# Editing a minibinder against a rubrerythrin domain protein

The target is a rubrerythrin diiron-binding domain-containing protein from Actinomycetota.

Target sequence: MTKTPTFIPLLNSVSRAETAAGAAFTAWAQTTTDKRLAKTLRLVAMRESEHGIAFAKRMLELNSEVYDDGLDFTAELTKVVASKRSDLSKMKALGFNKSNPTPDIFDAFFRDKSIDPTTGALLGRYICEERDTGRLLRTEHDRLHAAEKKRKARGNR

Starting binder sequence: QENFSSAQEDAYHAFKGLYYYGLYEGLSKEKVVKMILKYAKRKKDPFLEKLAERALELVKKGEDFDPEDLAKEVFG

Backbone model:
């Protein structure tokens, strides 16, 4: 009846990546011994898992279903998170020690007039939550980095 | 965008979405474009394949590009 929306590959990729990330952050929250980080990771894991479900649900509403596209944009992320690296090492490997170098890539998502208002609202919420997640994790990185730097300074005396 | 066919428009939007999402996830331009090319070949989408092939050429030269300009060049 209607054409498959042009943005289905994007929704599919986000759904799959967020589902995998949700599982990884859940495991990290259960593994870390840092209580403050664990609390933040539980929120992040819940957001990532919910995003996976929300995008899958939107695809069903658009007469599509999540499919294996062979794209795993988060494979390295999930491998790092699942590893036995220290919390700080994981955060550095994931780039939380750096400013986000890709400004306004989310703006490109909204300039597509083919995106219907319901999908646009989902993308907007996702973007806002992703930005807040980034802020939260960078805050935790900076705290852990400062603590590590202080420990090394004492140990080198 | 311009006078793209329906299939060309689908390929353009698929490339744009996947390219920016891969960059958002922290992958290099070259890695993202290679992944899109592999996907295009598996899906047997010749327009997406052409976009990804040209994008890969530009990335390997160290040249930047905007997906809209890329599509205009390849399809125009």
């Amino acid at each position: 009846m209607t054409k498959t929306p042009t943005f289905i590959p994007l929704l599919n990729s986000v759904s799959r990546a967020e589902t995998a990330a949700g599982a990884a952050f859940t495991a990290w929250a259960q593994t870390t011994t840092d209580k403050r980080l664990a609390k933040t990771l539980r929120l992040v894991a819940m957001r990532e898992s919910e995003h996976g479900i929300a995008f899958a649900k939107r695809m069903l509403e658009l007469n599509s279903e999540v499919y294996d596209d062979g794209l795993d944009f988060t494979a390295e992320l999930t491998k790092v998170v699942a590893s036995k690296r220290s919390d700080l090492s994981k955060m550095k490997a994931l780039g939380f020690n750096k400013s986000n170098p890709t400004p306004d890539i989310f703006d490109a998502f909204f300039r597509d007039k083919s995106i219907d208002p319901t999908t646009g609202a989902l993308l907007g919420r996702y973007i806002c939550e992703e930005r807040d997640t980034g802020r939260l994790l960078r805050t935790e990185h900076d705290r852990l980095h400062a603590a590590e730097k202080k420990r090394k300074a004492r140990g080198n005396r | 965008q311009e006078n793209f066919s329906s299939a060309q428009e689908d390929a353009y939007h698929a490339f744009k979405g996947l390219y920016y999402y891969g960059l958002y996830e922290g992958l290099s331009k070259e890695k993202v474009v290679k992944m899109i090319l592999k996907y295009a070949k598996r899906k047997k989408d010749p327009f997406l394949e052409k976009l990804a092939e040209r994008a890969l050429e530009l990335v390997k030269k160290g040249e930047d590009f905007d997906p809209e300009d890329l599509a205009k060049e390849v399809f125009g």

Every structure and every effect on binding described here is a computer prediction rather than a measurement.

## Step 1: Leu27Met and Met35Glu

Problem: What happens when the starting binder takes Leu27Met in a loop and Met35Glu in helix 2?

Solution: Predicted affinity falls sharply. In the parent, the best design so far, both residues rest on target Phe73, and Met35 also touches target Leu71. The variant finds no reliable pose. Placing a charge against this oily patch may be costly, though either edit could be responsible.

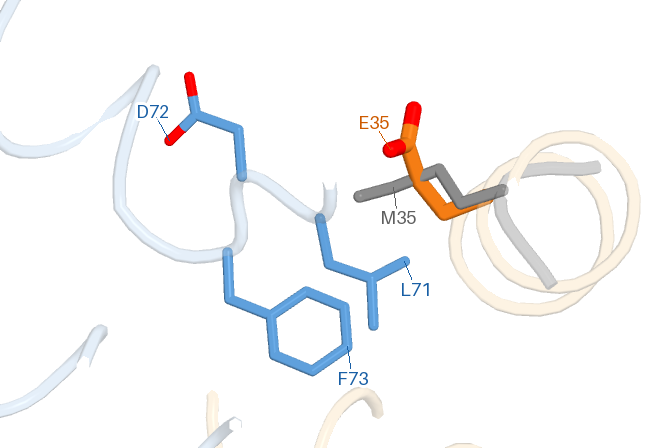
Met35Glu is shown near target Leu71, Asp72 and Phe73, with the old side chain gray, the new one orange and target residues blue. Throughout, dashed lines are the polar contacts of just the one model drawn; the description keeps to bonds found in a majority of the models.

## Step 2: Ala14Arg and Tyr24Gln

Problem: How do Ala14Arg and Tyr24Gln, both in helix 1, affect the design?

Solution: It ranks much lower. Arg14 keeps alanine's contact with target Pro9. Tyr24, however, lay against target Ile105, Phe106 and Glu130, hydrogen-bonding to the last, and glutamine retains only Ile105. Binder Glu25 also ends up near the like-charged target Glu130. Losing the tyrosine is a plausible cause, though untested alone here.

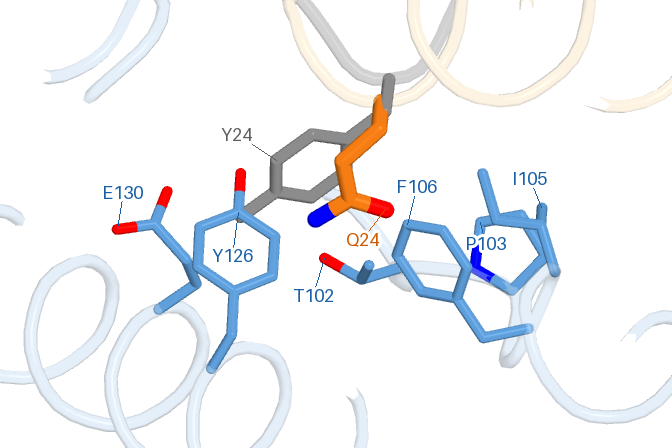
Tyr24Gln is shown with target Ile105, Phe106, Tyr126 and Glu130.

## Step 3: Gly22Leu

Problem: What does Gly22Leu do in helix 1?

Solution: It is expected to reduce affinity greatly. Gly22 only grazes target Phe73, and with leucine no dependable pose emerges. Glycine may leave room that a bulky side chain would obstruct.

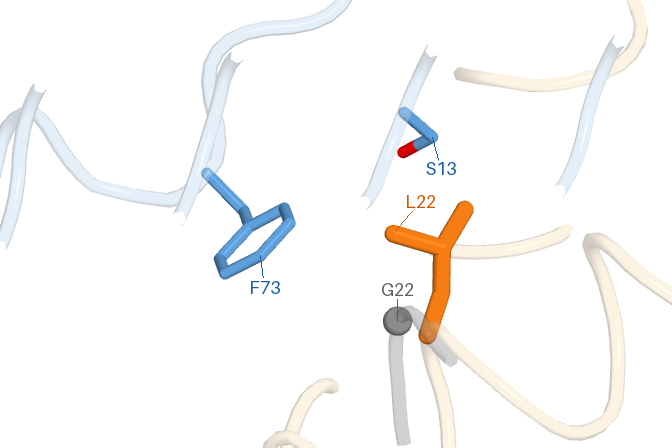
Gly22Leu is shown with target Ser13 and Phe73.

## Step 4: Asp10Leu

Problem: What does Asp10Leu do earlier in the same helix?

Solution: Predicted affinity rises. Aspartate scarcely reaches target Thr6, whereas leucine packs against it. A nonpolar side chain probably suits threonine's methyl group and is easier to remove from water than a carboxylate. This design becomes the parent.

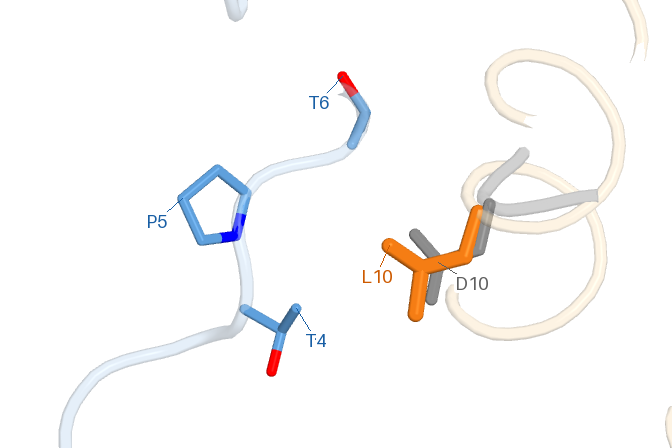
Asp10Leu is shown with target Thr4, Pro5 and Thr6.

## Step 5: Gly17Pro and Leu18Ser

Problem: How does helix 1 respond to Gly17Pro with Leu18Ser?

Solution: The design ranks far lower. Gly17 sat lightly against target Leu10 and Phe109, while Leu18 covered target Pro9 and Leu71. No convincing pose remains. Proline tends to disrupt helices and serine offers little hydrophobic surface, so either could do the damage.

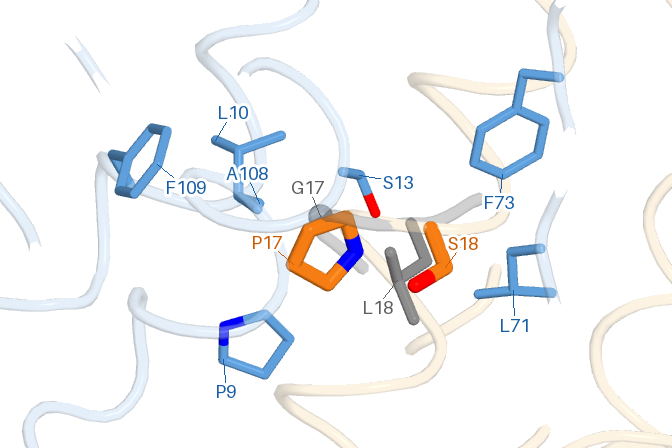
Leu18Ser and Gly17Pro are shown with target Pro9, Leu10, Leu71 and Phe109.

## Step 6: Tyr24Glu and Met35Glu

Problem: What follows from Tyr24Glu and Met35Glu, one in each helix?

Solution: Predicted affinity falls steeply. Tyr24 hydrogen-bonded to target Glu130, and Met35 lay along target Leu71, Asp72 and Phe73. The variant cannot be placed with confidence. Each new carboxylate would face an acidic residue, suggesting repulsion on top of lost packing.

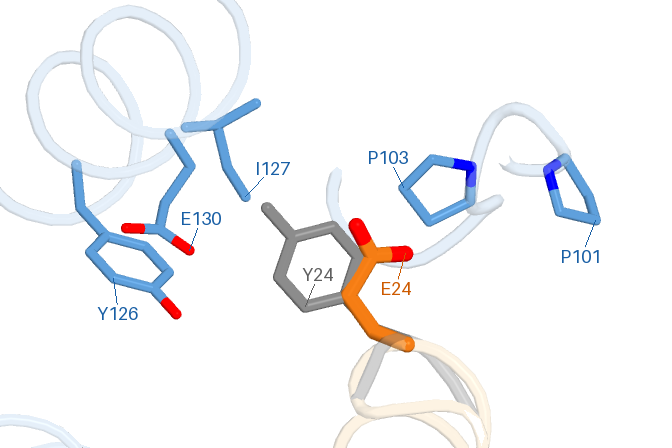
Tyr24Glu is shown near target Tyr126, Ile127 and Glu130, with the variant overlaid on the earlier design's pose.

## Step 7: Leu10Val and His13Ser

Problem: Where do Leu10Val and His13Ser, a turn apart in helix 1, leave the design?

Solution: It ranks lower. Valine only brushes target Thr6, where leucine packed. Ser13 forms hydrogen bonds to that threonine's side chain and backbone, but loses histidine's packing and hydrogen bond with target Asp112. The new bonds apparently fail to make up for the shorter reach of both residues.

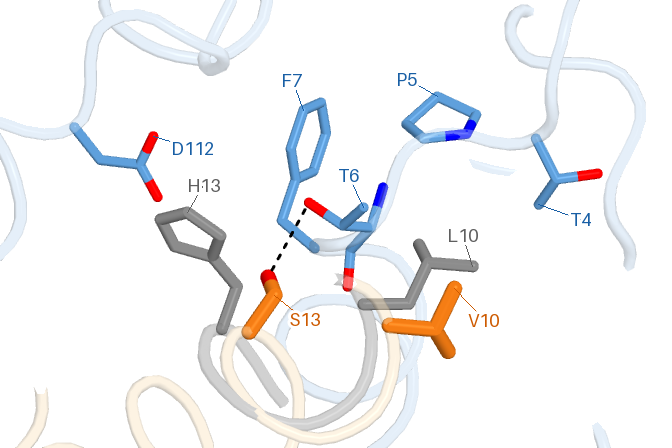
His13Ser and Leu10Val are shown with target Thr4, Thr6 and Asp112.

## Step 8: Tyr21Leu and Arg42Phe

Problem: What is the effect of Tyr21Leu in helix 1 with Arg42Phe in helix 2?

Solution: The pair is expected to reduce affinity. Tyr21 nestles among target Leu10, Ser13, Val14, Ala17 and Phe73, and leucine misses Ala17. Phe42 gives up arginine's hydrogen bond to the backbone of target Asp69 and merely skims Asp68. Either loss could matter.

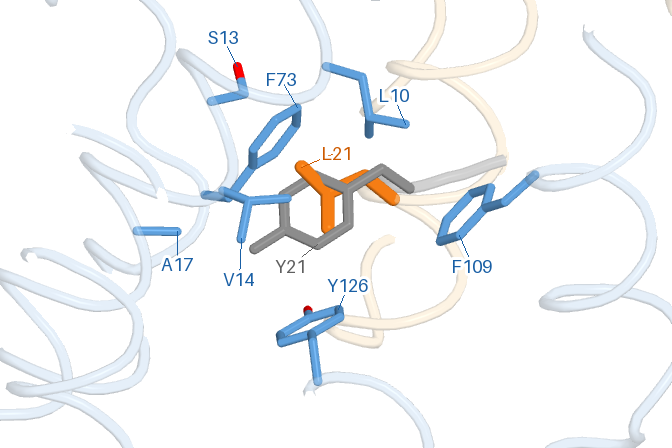
Tyr21Leu is shown with target Leu10, Ser13, Val14, Ala17 and Phe73.

## Step 9: His13Ile and Met35Lys

Problem: How does the binder fare with His13Ile and Met35Lys?

Solution: Predicted affinity falls. Ile13 keeps target Thr6 but loses histidine's bond to target Asp112. Lys35 still lies on target Leu71 and Phe73 and adds a hydrogen bond to the Leu71 backbone, but leaves Asp72. Both steps that remove the Asp112 bond by replacing His13 rank lower, hinting at its value, although each includes another edit.

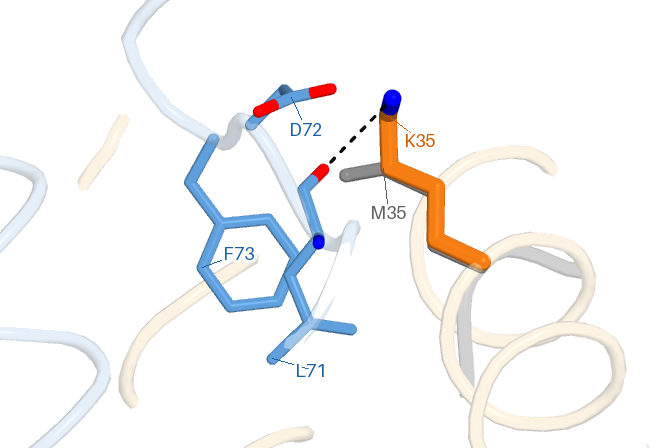
Met35Lys is shown with target Leu71, Asp72 and Phe73.

## Step 10: Arg42Lys

Problem: What does Arg42Lys do on its own?

Solution: Predicted affinity is essentially unchanged. The hydrogen bond to the backbone of target Asp69 gives way to light contact with Asp68, Asp69 and Gly70. That bond seems dispensable, perhaps because a positive charge remains beside the acidic loop. The parent keeps arginine.

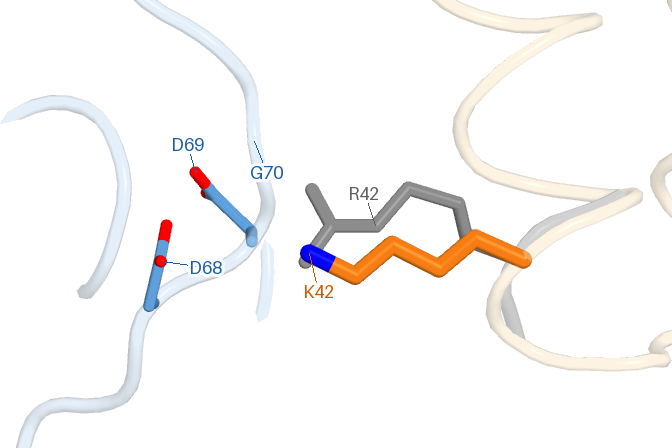
Arg42Lys is shown with target Asp68, Asp69 and Gly70.

## Step 11: Tyr24Phe

Problem: What happens when Tyr24Phe removes a single hydroxyl group?

Solution: The design ranks lower. Phenylalanine packs against target Phe106, Tyr126 and Glu130 but cannot donate tyrosine's hydrogen bond to Glu130. Binder His13 also loses packing with target Asp112. Since the ring survives, this lone edit suggests that the hydroxyl itself is useful.

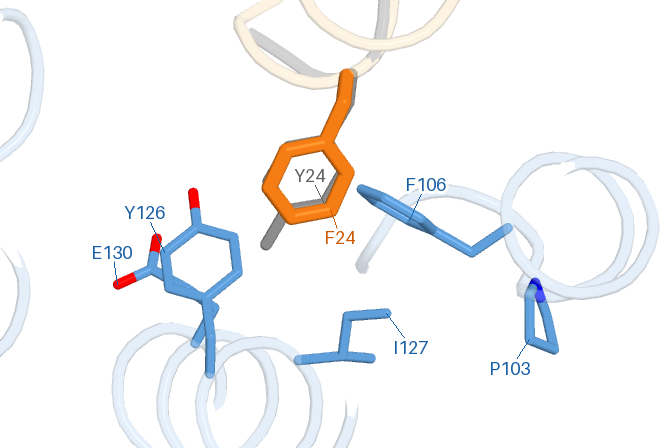
Tyr24Phe is shown with target Phe106, Tyr126 and Glu130.

## Step 12: Lys16Arg and Tyr21Phe

Problem: What comes of Lys16Arg with Tyr21Phe in helix 1?

Solution: Together they are expected to enhance affinity. Lys16 hardly touched target Ala108 and Asp112, whereas arginine hydrogen-bonds to the Ala108 backbone and leans on target Arg111. Phe21 preserves tyrosine's contacts, so this largely nonpolar site seems not to need a hydroxyl. Binder Leu10 also reaches target Thr4. The credit cannot be divided, and both edits enter the parent.

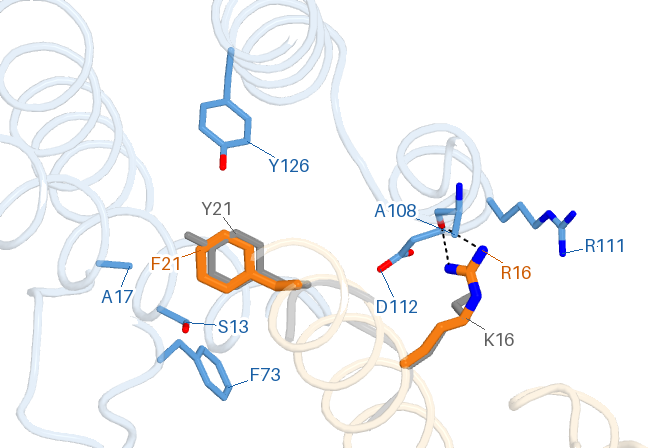
Tyr21Phe and Lys16Arg are shown with target Ala17, Phe73, Ala108 and Arg111.

## Step 13: Ala14Ile and Met35Gln

Problem: How do Ala14Ile and Met35Gln compare with the parent?

Solution: The variant ranks about level. Ile14 meets target Pro9 as alanine did. Gln35 leaves target Leu71 but stays on Asp72 and Phe73, adding a hydrogen bond to the Asp72 backbone. Binder Arg42 gains a backbone bond to target Asp68, while binder Leu10, Leu18 and Tyr39 lose some packing. These shifts may cancel, and neither edit is kept.

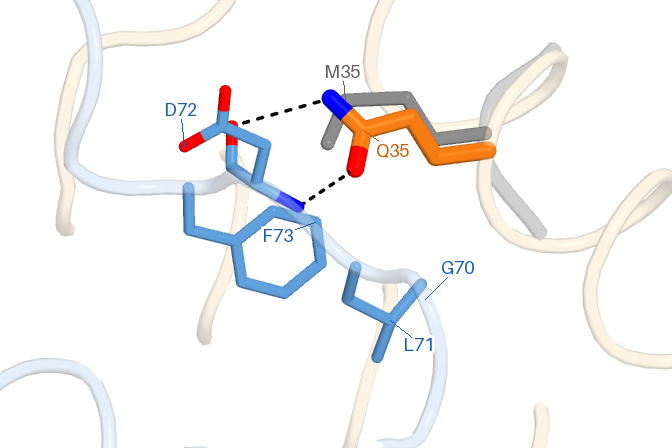
Met35Gln is shown with target Leu71, Asp72 and Phe73.

## Step 14: Arg16Val and Tyr39Glu

Problem: What results from Arg16Val in helix 1 and Tyr39Glu in helix 2?

Solution: Predicted affinity rises. Val16 gives up the backbone bond to target Ala108 and barely reaches it or Arg111. Glu39 keeps tyrosine's packing on target Asp69 and Leu71 but loses its hydrogen bond to target Tyr67. Binder Arg42 loses its Asp69 bond too, while binder Glu25 moves clear of the like-charged target Glu130. These contacts, mostly losses, do not readily explain the gain. Both edits are carried forward.

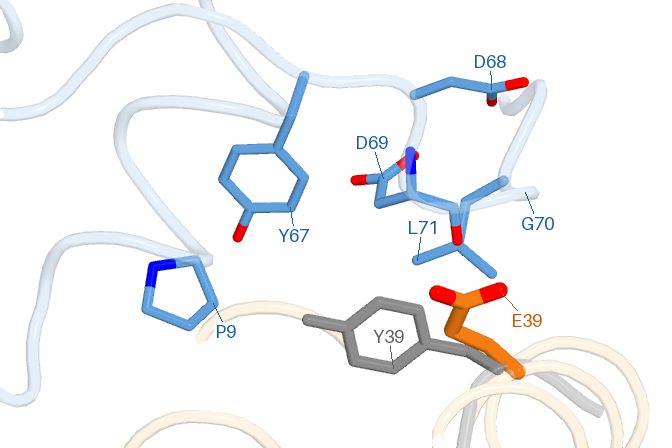
Tyr39Glu is shown with target Tyr67, Asp69 and Leu71.

## Step 15: Arg42Gln

Problem: What does Arg42Gln do in this parent?

Solution: It ranks much lower. Arg42 now only skirts target Asp69 and Gly70, and glutamine makes no lasting contact. Binder Phe21 and Tyr24 also slip off target Phe109 and Phe106, respectively. Because lysine was tolerated earlier, the positive charge near the acidic loop probably matters more than direct contact.

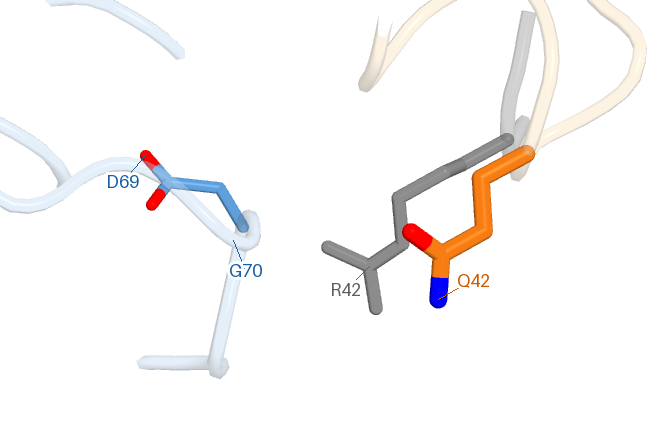
Arg42Gln is shown with target Asp69 and Gly70.

## Step 16: Ala14Asp

Problem: How does Ala14Asp affect helix 1's fit?

Solution: Predicted affinity drops heavily. Alanine sat against target Pro9, and aspartate yields no trustworthy pose. Isoleucine was tolerated here and arginine appeared in a much weaker prediction, both in pairs, so charge against the proline ring seems a likelier problem than size.

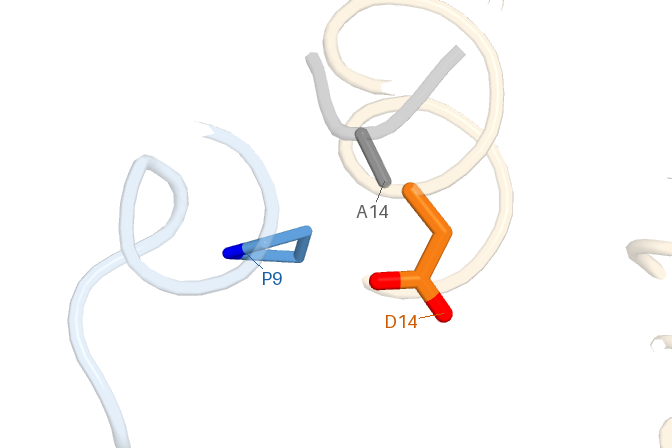
Ala14Asp is shown with target Pro9.

## Step 17: Met35Trp

Problem: What does Met35Trp change in helix 2?

Solution: It is expected to reduce affinity substantially. Tryptophan keeps target Leu71, reaches Ser13 and hydrogen-bonds to Asp69, but abandons Asp72 and Phe73. Binder Leu18 and Glu39 lose target Leu71, and binder Tyr24 loses target Ile105. The rigid, bulky ring appears to unsettle the surrounding packing.

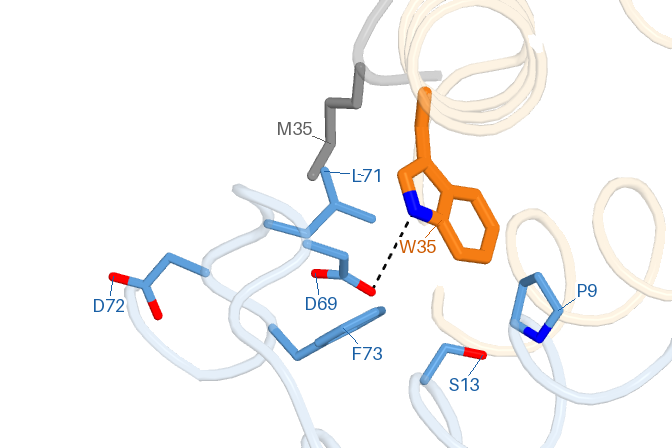
Met35Trp is shown with target Ser13, Asp69, Leu71 and Phe73.

## Step 18: His13Gln and Asp66Glu

Problem: What do His13Gln in helix 1 and Asp66Glu in a loop do together?

Solution: The design ranks far lower. Gln13 retains histidine's packing on target Thr6 and Asp112. Asp66 formed a salt bridge with target Arg111, but the longer glutamate holds no stable contact. The lost bridge is the visible suspect, though Gln13 may contribute.

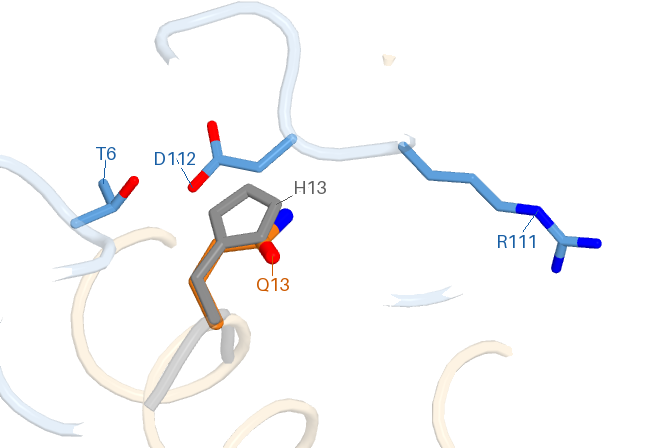
His13Gln is shown with target Thr6, Arg111 and Asp112.

## Step 19: Met35Tyr and Glu39Arg

Problem: How does helix 2 respond to Met35Tyr with Glu39Arg?

Solution: Predicted affinity falls. Tyr35 keeps target Leu71 and Phe73 but loses Asp72. Arg39 stays on target Leu71 and trades packing on Asp69 for a hydrogen bond to Tyr67. Two larger side chains may crowd this loop, but their effects cannot be separated.

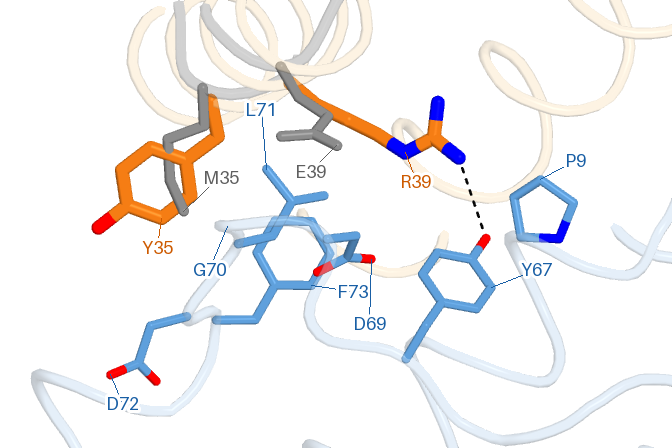
Glu39Arg and Met35Tyr are shown with target Tyr67, Asp69, Leu71 and Phe73.

## What this target wants from a binder

The best design comes from step 14 and differs from the start by Asp10Leu, Lys16Val, Tyr21Phe and Tyr39Glu. It ranks far higher than the start, and its interface is predicted with confidence.

Final binder sequence: QENFSSAQELAYHAFVGLYYFGLYEGLSKEKVVKMILKEAKRKKDPFLEKLAERALELVKKGEDFDPEDLAKEVFG

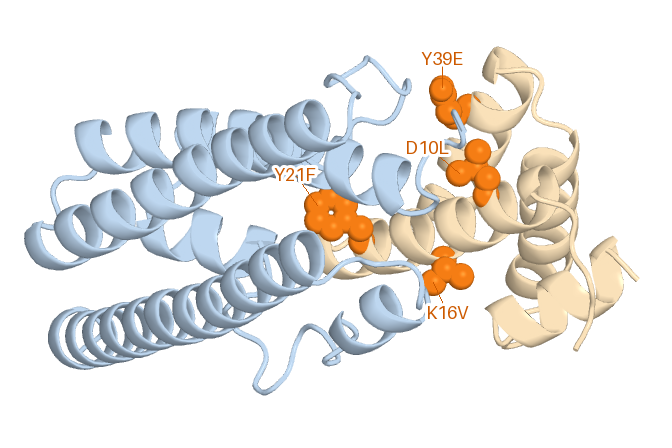
The whole final complex is shown with the target pale blue, the binder pale orange and the side chains that differ from the start as orange spheres.

The predictions favor a nonpolar face on helix 1: Leu10 against target Thr6, an uncharged residue at 14 against target Pro9, Leu18 against target Leu71, and aromatic Phe21 among target Leu10, Val14, Ala17, Phe73 and Phe109. Binder Tyr20 covers target Ile105 and Ala108, while binder Leu27 and a flexible, neutral Met35 rest on target Phe73.

Around this core, they favor Tyr24 with its hydroxyl bonded to target Glu130, and a positive residue at 42 near target Asp69. Paired edits also support keeping His13 by target Asp112 and Asp66 by target Arg111. Val16 and Glu39 help as a pair, for unclear reasons.

The predictions argue against bulk at binder position 22, aspartate at 14, tryptophan at 35 and glutamine at 42 and, less certainly, proline at 17 or glutamate at 24 or 35. Throughout, a new hydrogen bond is no guarantee of higher predicted affinity, especially when nearby packing is lost.